Q: The target is an isochorismatase-like domain-containing protein from Bacillales.

Target sequence: MIRKTALLIIDAQVGIIEGQLGPVFQPSTLVQTLKKVREDAYSKGIPVLYVQDADVGEVGSDDFAIHPEIAPLPSETVIQKLATDSFHGTDLHEKLQALGINHLVITGCKTEYCIDSACRKATTLGYDVTLVKDGHSTSDNQVLSAEQIIAHHNTCLHGLGNIEPFILVRESTEDIFAPTHDSYR

Starting nanobody sequence: QVQLVESGGGSVQAGGSLRLSCAASGSTSSLLAMAWFRQAPGKGREGVAVILADGTKYDAVKGRFTISQDNAKNTLYLQMNSLKPEDTAMYYCAAGRRFSPHGYGVGGRSIDYWGQGTQVTVSS

The predicted pose of the binder on its target:
């Protein structure tokens, strides 16, 4: 089966990554990984789409902006959302379908919120998912450290699916834009 | 259905302290988060501190401001220490029935209820 892949960068906004109310775990390392993954996508002709959460600063503010080191090209799709789920109330699914996409490589923030939601919803909508193991992050909460949350989600999401479509968790250093899902079916 | 009333604002010299209070009344059992926001002259409204129903706290002014809650009195507090002139702002109590994992520090679109605000002025 021919797979068409897109890279989805979710909520990689200054106000989340370097936010004053608590930056994500290892924010510089996350940005470097996202930058590398994006450059790999460009080298392979993989379309890159961004999602911004409109509840992260006022639109147009510095905090709302996608991190400058991974800023979208003028031609690239940027979708604004109000919900945790990147597909809810947006045209993300329609745009991905127009590109013929059936495999999503997912990165961004925050691991247990918008990343979790996007990974799970994508399988419900029929996408195979590759979650970039080192391409998402979050902050501590009352129960767990950010590092524990990241590791937990990498474990629990790996192999999670909705009958046919499912999630594989893969390192950024792998050939992540070449999906391996068919080897497990 | 929720009313929020702030108090405790005022003028203080740099290095001083203030404690802001926010009395909540009405259907408060449905709230998932309470927060303090501030707005300085010529600036947008920004989140200062958030407390979630599960006790998780976020704060933007580490080491100087502490958010706390007295559930028995339905009261939210902001203890402000080592105040600086840049802390001069109108401070708002805020509450929401929905959690926004990103939004309380940088925006308020998840906020359902706002107080009237209380002015804090820090002189040099």
């Amino acid at each position: 089966m021919i797979r068409k892949t897109a890279l989805l960068i979710i909520d990689a906004q200054v106000g989340i990554i370097e936010g004053q109310l608590g930056p994500v775990f290892q924010p510089s390392t996350l940005v470097q990984t996202l930058k590398k993954v994006r450059e790999d996508a460009y080298s392979k002709g993989i379309p890159v789409l961004y999602v911004q959460d409109a509840d992260v600063g006022e639109v147009g503010s510095d905090d709302f902006a996608i991190h400058p080191e991974i800023a979208p090209l003028p031609s690239e799709t940027v979708i604004q959302k109000l919900a945790t789920d990147s597909f809810h109330g947006t045209d993300l699914h329609e745009k991905l379908q127009a590109l013929g996409i059936n495999h999503l490589v997912i990165t961004g923030c925050k691991t247990e919120y918008c990343i979790d939601s996007a990974c799970r919803k994508a399988t419900t909508l029929g996408y195979d998912v590759t979650l970039v193991k080192d391409g998402h992050s979050t902050s501590d909460n009352q129960v767990l450290s950010a590092e524990q949350i990241i590791a937990h989600h990498n474990t629990c999401l790996h192999g999670l699916g909705n009958i046919e479509p499912f999630i594989l968790v893969r390192e950024s250093t792998e050939d992540i834009f070449a999906p391996t899902h068919d080897s497990y079916r | 259905q929720v009313q929020l009333v702030e108090s405790g604002g005022g003028s203080v010299q740099a290095g001083g302290s203030l404690r802001l209070s926010c009395a909540a009344s009405g259907s408060t059992s449905s709230l998932l988060a309470m927060a303090w926001f501030r707005q300085a002259p010529g600036k947008g409204r920004e989140g200062v501190a958030v407390i979630l129903a599960d006790g998780t706290k976020y704060d933007a002014v580490k080491g100087r401001f502490t958010i706390s809650q007295d559930n028995a009195k339905n009261t939210l507090y902001l203890q402000m220490n080592s105040l600086k002139p840049e802390d001069t702002a109108m401070y708002y109590c805020a509450a929401g029935r929905r959690f926004s994992p990103h939004g309380y520090g940088v925006g308020g679109r998840s906020i359902d209820y706002w107080g009237q605000g209380t002015q804090v002025t820090v002189s040099s």

A: All structures and outcomes here are computed, with changes in binding judged from predicted complexes rather than laboratory measurements.

Q: Numbering sequentially along each chain, the first variant is p.Asp54Leu, in the nanobody's CDR2. What does the aspartate touch, and what happens?

A: The starting design has no reliable placement on the target, so no contacts can be assigned. The variant ranks about the same and is set aside. Trading a negative charge for a greasy side chain leaves the placement just as uncertain.

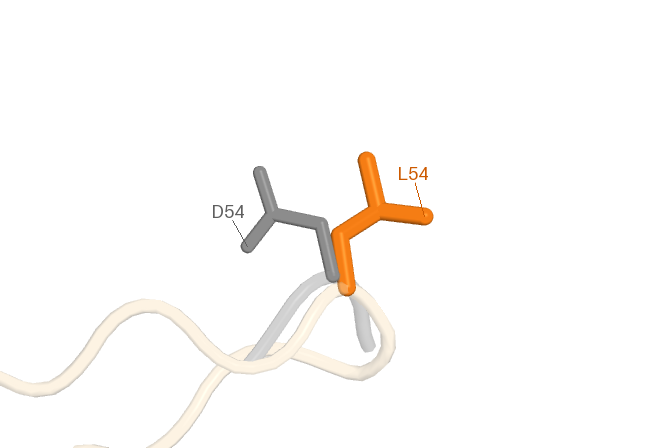
Close-up of p.Asp54Leu, with the old binder laid onto the new pose and no target residue near enough to draw; close-ups show old side chains in gray, new ones in orange and target residues in blue. Throughout, dashed lines are the polar contacts of just the one model drawn; the text counts only contacts that most of the models share.

Q: What about p.Gly55Thr, next door in CDR2?

A: This glycine has no known partner either, and predicted binding is essentially unchanged. Threonine adds a hydroxyl and restricts the backbone, but no dependable pose emerges. Glycine stays.

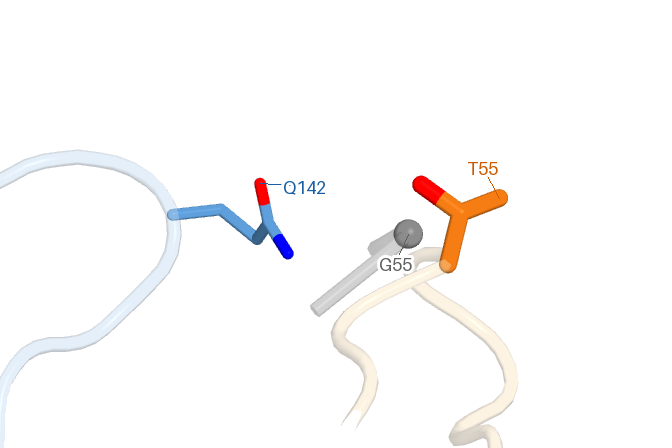
The p.Gly55Thr edit, shown with target Gln142.

Q: How does p.Arg109Ile fare, in CDR3?

A: The arginine's contacts are unknown. The variant ranks lower and is dropped. A long, charged side chain becomes a branched hydrophobic one, but with neither complex reliably modelled, contacts cannot explain the decline.

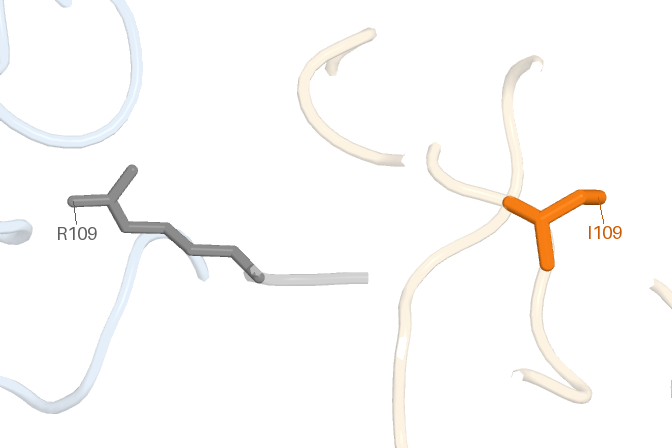
The p.Arg109Ile edit, with the old binder laid onto the new pose and no target residue within drawing range.

Q: And p.Gly107Asn, in the same loop?

A: Nothing definite can be said about what this glycine touches. The variant performs about equally in silico and is not kept. Its pose remains unsettled, so this says little about room for a side chain here.

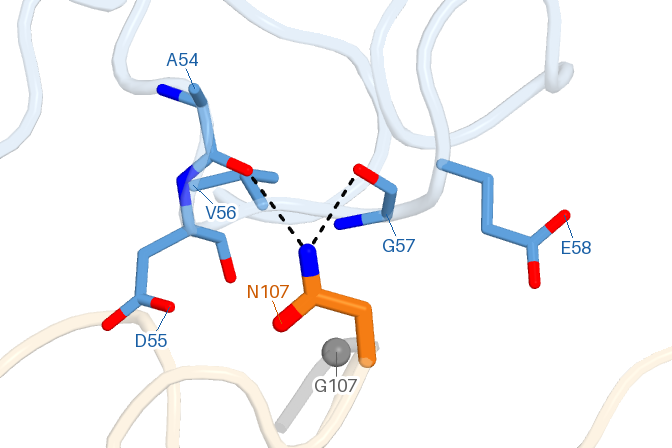
The p.Gly107Asn edit beside the target stretch from Ala54 to Glu58.

Q: What does p.His102Tyr + p.Arg109Phe do?

A: Neither of these CDR3 residues has an established contact. The pair is predicted to weaken binding and is discarded. The new aromatic rings bring no trustworthy pose, and their separate effects cannot be told apart.

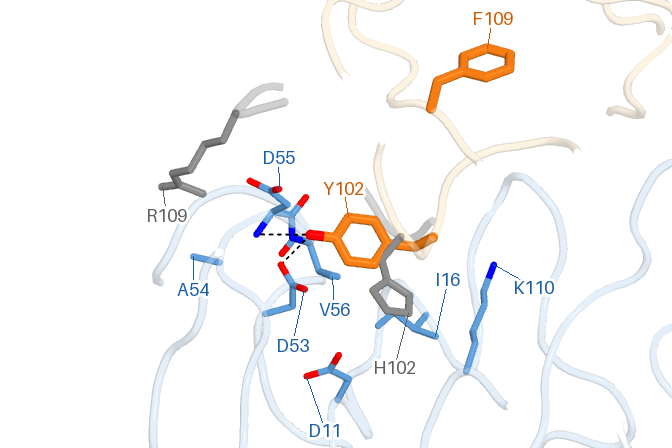
The p.His102Tyr + p.Arg109Phe edits, with target residues including Ile16, Asp53, Asp55 and Lys110.

Q: How about p.Gly105Ala, also in CDR3?

A: Again the glycine has no identifiable partner. The ranking holds level, and the added methyl does not settle the complex. The starting sequence remains the working design.

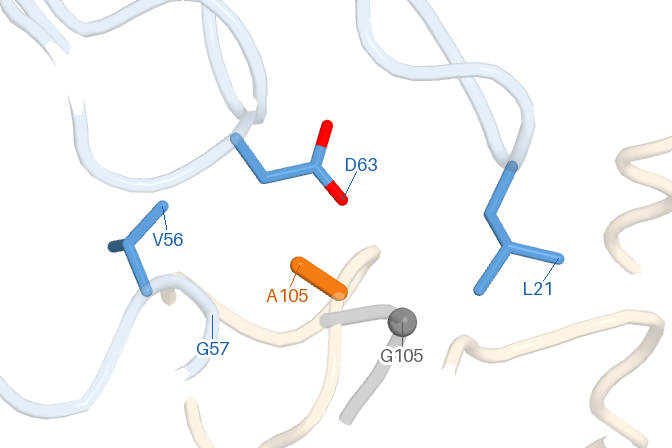
The p.Gly105Ala edit, with target Leu21, Val56, Gly57 and Asp63.

Q: What comes of p.Phe99Arg, near the start of CDR3?

A: The phenylalanine's contacts are undefined. This variant is a better predicted binder and becomes the working design. The nanobody now has a credible pose, with its Arg99 lying against Tyr113 in a target loop and hydrogen bonding to it. Arginine offers both a flat surface and hydrogen bond donors, which plausibly suits tyrosine better than a purely nonpolar ring does.

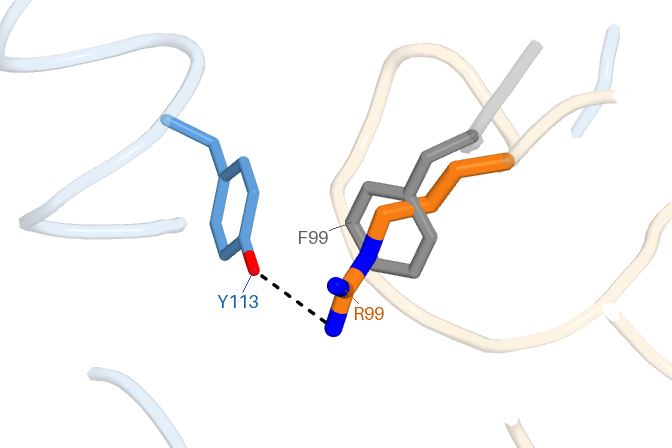
The p.Phe99Arg edit and target Tyr113.

Q: On that background, what does p.Ala33Gln do in CDR1?

A: The alanine has no consistent contact with the target. The variant outperforms the working design in silico and is carried forward. Glutamine makes no lasting contact either, so the interface does not explain the gain. An influence on the nanobody's own loops is possible, but speculative.

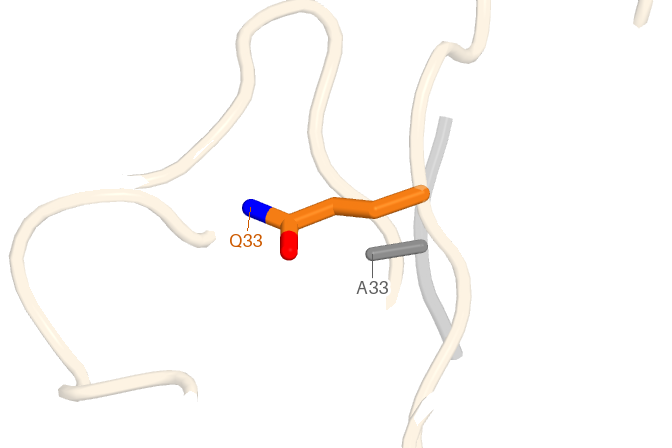
The p.Ala33Gln edit, with no target residue close enough to draw.

Q: Take p.His102Ile + p.Arg109Met. What do the old residues touch in this pose?

A: Binder His102 nestles against target Ile16, Asp53, Asp55 and Val56, and its backbone hydrogen bonds to target Lys110. Binder Arg109 rests against target Ala54, Asp55 and Leu82, hydrogen bonding to the Ala54 backbone and, through its own backbone, to Asp55.

Predicted binding is far weaker, and the pair is rejected. The reliable pose disappears altogether. Stripping two polar side chains from an aspartate-rich patch may be the cause, though the loss cannot be pinned on either edit.

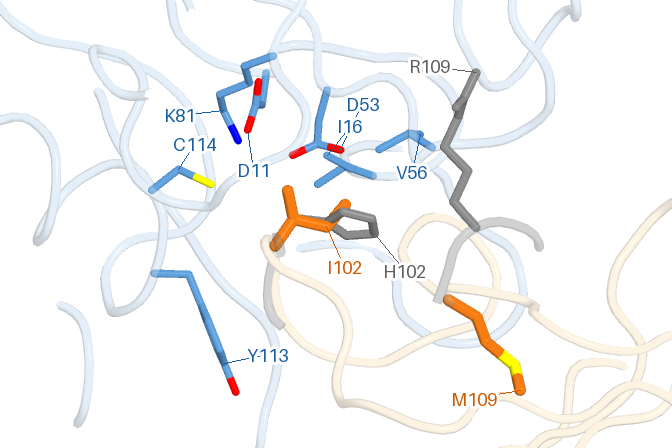
The p.His102Ile + p.Arg109Met edits, with target residues including Ile16, Asp53, Val56 and Tyr113.

Q: What happens with p.Gly105Ala + p.Gly108Pro?

A: Binder Gly105 only grazes target Leu21 and Asp55, while Gly108 brushes that same aspartate. The variant ranks higher, and both edits enter the working design.

Binder Ala105 still just skims target Leu21, but Pro108 now sits against target Glu58. Framework Glu46 also comes near target Asp63, a potentially unfavorable meeting of negative charges. Replacing two flexible glycines may steady CDR3. The alanine's earlier neutral result came without a settled pose, so it cannot tell us which edit matters here.

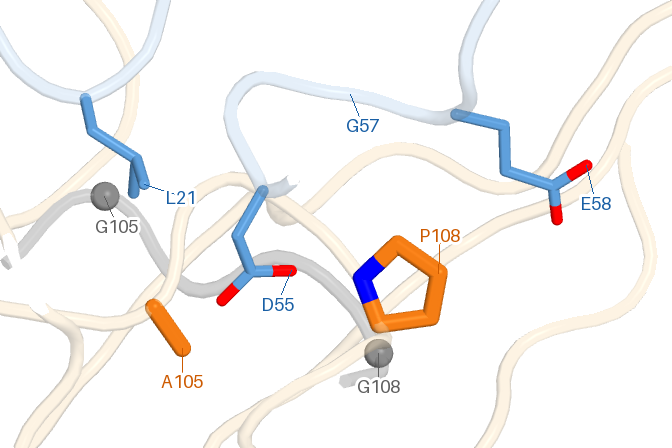
The p.Gly105Ala + p.Gly108Pro edits, with target Leu21, Asp55, Gly57 and Glu58.

Q: And p.Pro108Glu, replacing the proline that leans on target Glu58?

A: Predicted binding is about the same, so proline stays. The new glutamate lies near the like charge of target Glu58. Meanwhile, binder Pro101 gains contact with target Asp53, binder Tyr104 hydrogen bonds to the backbone of target Gly22, and binder Glu46 is no longer close to target Asp63. These shifts may offset the repulsion. Proline itself does not appear essential here.

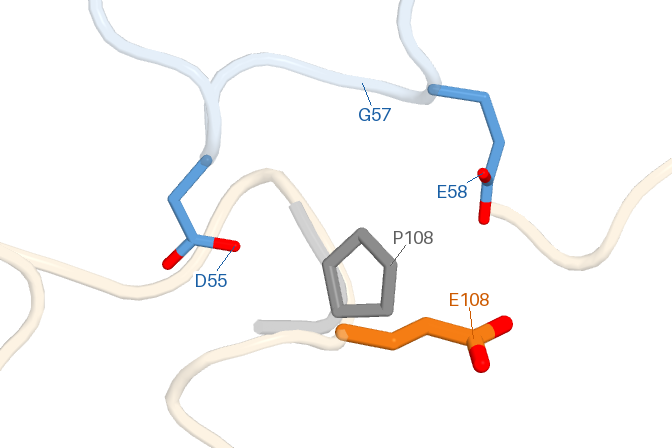
The p.Pro108Glu edit, with target Asp55, Gly57 and Glu58.

Q: What about p.Pro101Gly, earlier in CDR3?

A: This proline fits against target Ala83 and Thr84, with a backbone hydrogen bond to the threonine. The variant underperforms in silico and is not adopted.

Glycine keeps the hydrogen bond but loses the packing. Farther away, binder Thr56 loses contact with target Asn141, and binder Tyr58 loses its hydrogen bond to the backbone of target Asp140. The proline ring probably both fills space and holds the loop in a shape that positions the rest of the nanobody.

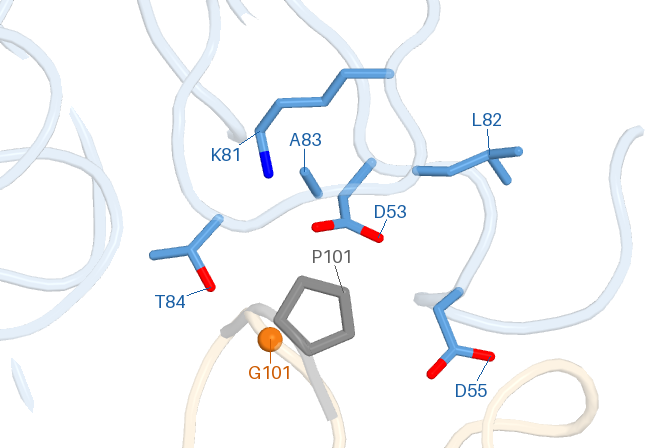
The p.Pro101Gly edit, with target Asp53, Asp55 and Lys81 through Thr84.

Q: How does p.Arg109Ile fare on the current working design?

A: The arginine here lies against target Ala54, Asp55 and Leu82, with a backbone hydrogen bond to Asp55. This time the edit is predicted to strengthen binding, and it is kept.

Isoleucine preserves all those contacts, so the positive charge seems dispensable. A compact hydrophobic side chain may suit the target's alanine and leucine better once the loop is seated. That could explain why the same edit ranks lower in the starting design, which has no settled pose. It also points suspicion toward the loss of binder His102 in the earlier pairs, without proving it.

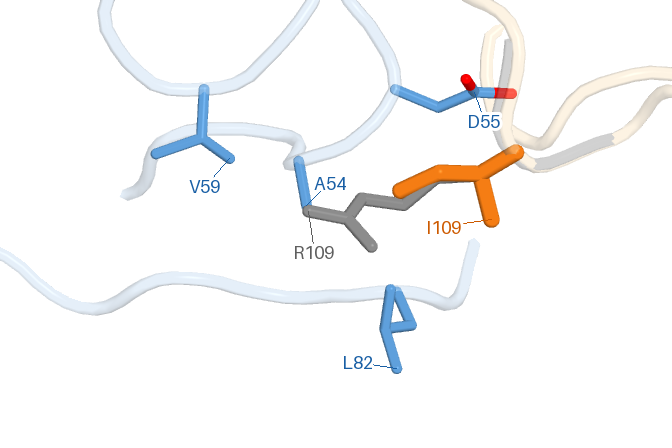
The p.Arg109Ile edit, with target Ala54, Asp55, Val59 and Leu82.

Q: What does p.Gly107Ala do?

A: Binder Gly107 forms a hydrogen bond with target Asp55, backbone to backbone. The variant is a much poorer predicted binder, and glycine is retained.

Alanine touches that aspartate but loses the hydrogen bond. Binder His102 also loses its hydrogen bond to target Asp53, while binder Tyr104 and Val106 come away from target Leu21 and Val56, respectively. The seated loop probably needs glycine's small size or backbone freedom. Asparagine's neutral result came in a design with no defined fit to disturb.

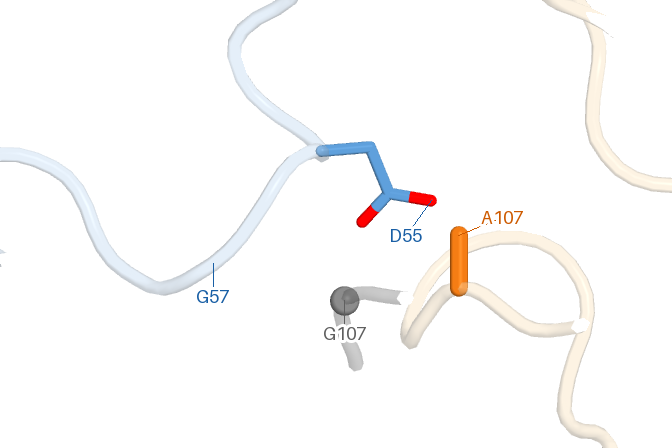
The p.Gly107Ala edit, with target Asp55 and Gly57.

Q: And p.Arg99Phe, which restores the starting residue?

A: Binder Arg99 hydrogen bonds to target Tyr113. The reversion ranks far lower, so arginine stays.

Phenylalanine finds no stable partner. Binder Tyr58 loses both its contact with target Leu21 and its hydrogen bond to the target Asp140 backbone, and the backbone bond from binder His102 to target Lys110 goes too. Framework Arg45 gains contact with target Glu58, apparently too little to compensate. Both directions of this swap suggest that Arg99 helps anchor the whole pose.

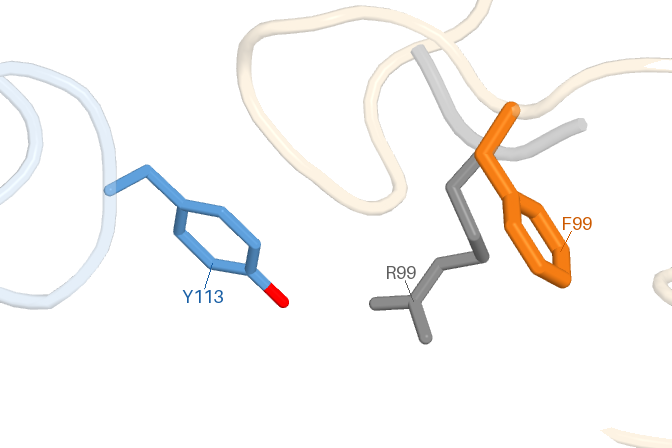
The p.Arg99Phe edit and target Tyr113.

Q: Which design is best overall?

A: The working design carrying p.Ala33Gln + p.Phe99Arg + p.Gly105Ala + p.Gly108Pro + p.Arg109Ile. It ranks far higher than the start, and its interface is confidently predicted.

Final sequence: QVQLVESGGGSVQAGGSLRLSCAASGSTSSLLQMAWFRQAPGKGREGVAVILADGTKYDAVKGRFTISQDNAKNTLYLQMNSLKPEDTAMYYCAAGRRRSPHGYAVGPISIDYWGQGTQVTVSS

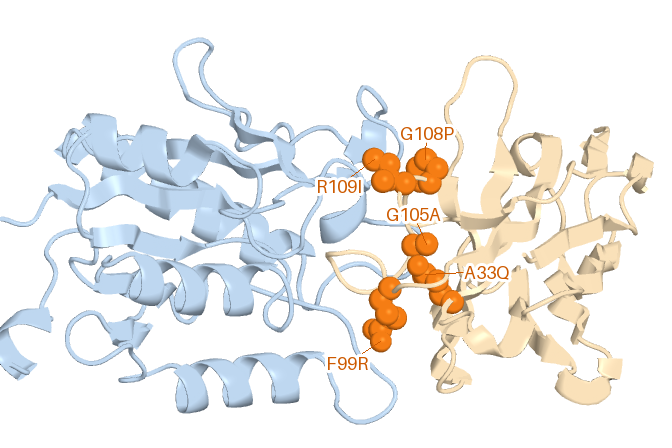
The whole final complex, with the target in pale blue, the binder in pale orange and side chains that differ from the start as orange spheres.

Q: What does this target want from a binder?

A: The predictions favor a CDR3 fitted closely along the target stretch from Asp53 to Glu58. Target Asp55 is the hub, hydrogen bonding with the backbones of binder Gly107, Ile109 and Ser110, and with the serine's side chain.

The clearest preferences in the binder are arginine at 99 to bond with target Tyr113, proline at 101 against target Ala83 and Thr84, glycine at 107, and, once the loop is seated, isoleucine at 109 beside target Ala54 and Leu82. Histidine at 102, which touches target Ile16 and bonds to Asp53, looks worth preserving, though it is never changed alone. Binder Gln33 is favored for unclear reasons. Ala105 and Pro108 are supported as a pair, with 108 also accepting glutamate.

Other modelled contacts are untested by edits in the settled pose. Binder Tyr58, Tyr104 and Val106 cover target Leu21, binder Asp54 and Thr56 hydrogen bond to target Gln142, and framework Arg45 forms a salt bridge with target Glu58.

The predictions argue against phenylalanine at binder position 99, glycine at 101, even a methyl at 107, and replacing His102 and Arg109 together with hydrophobic or aromatic residues.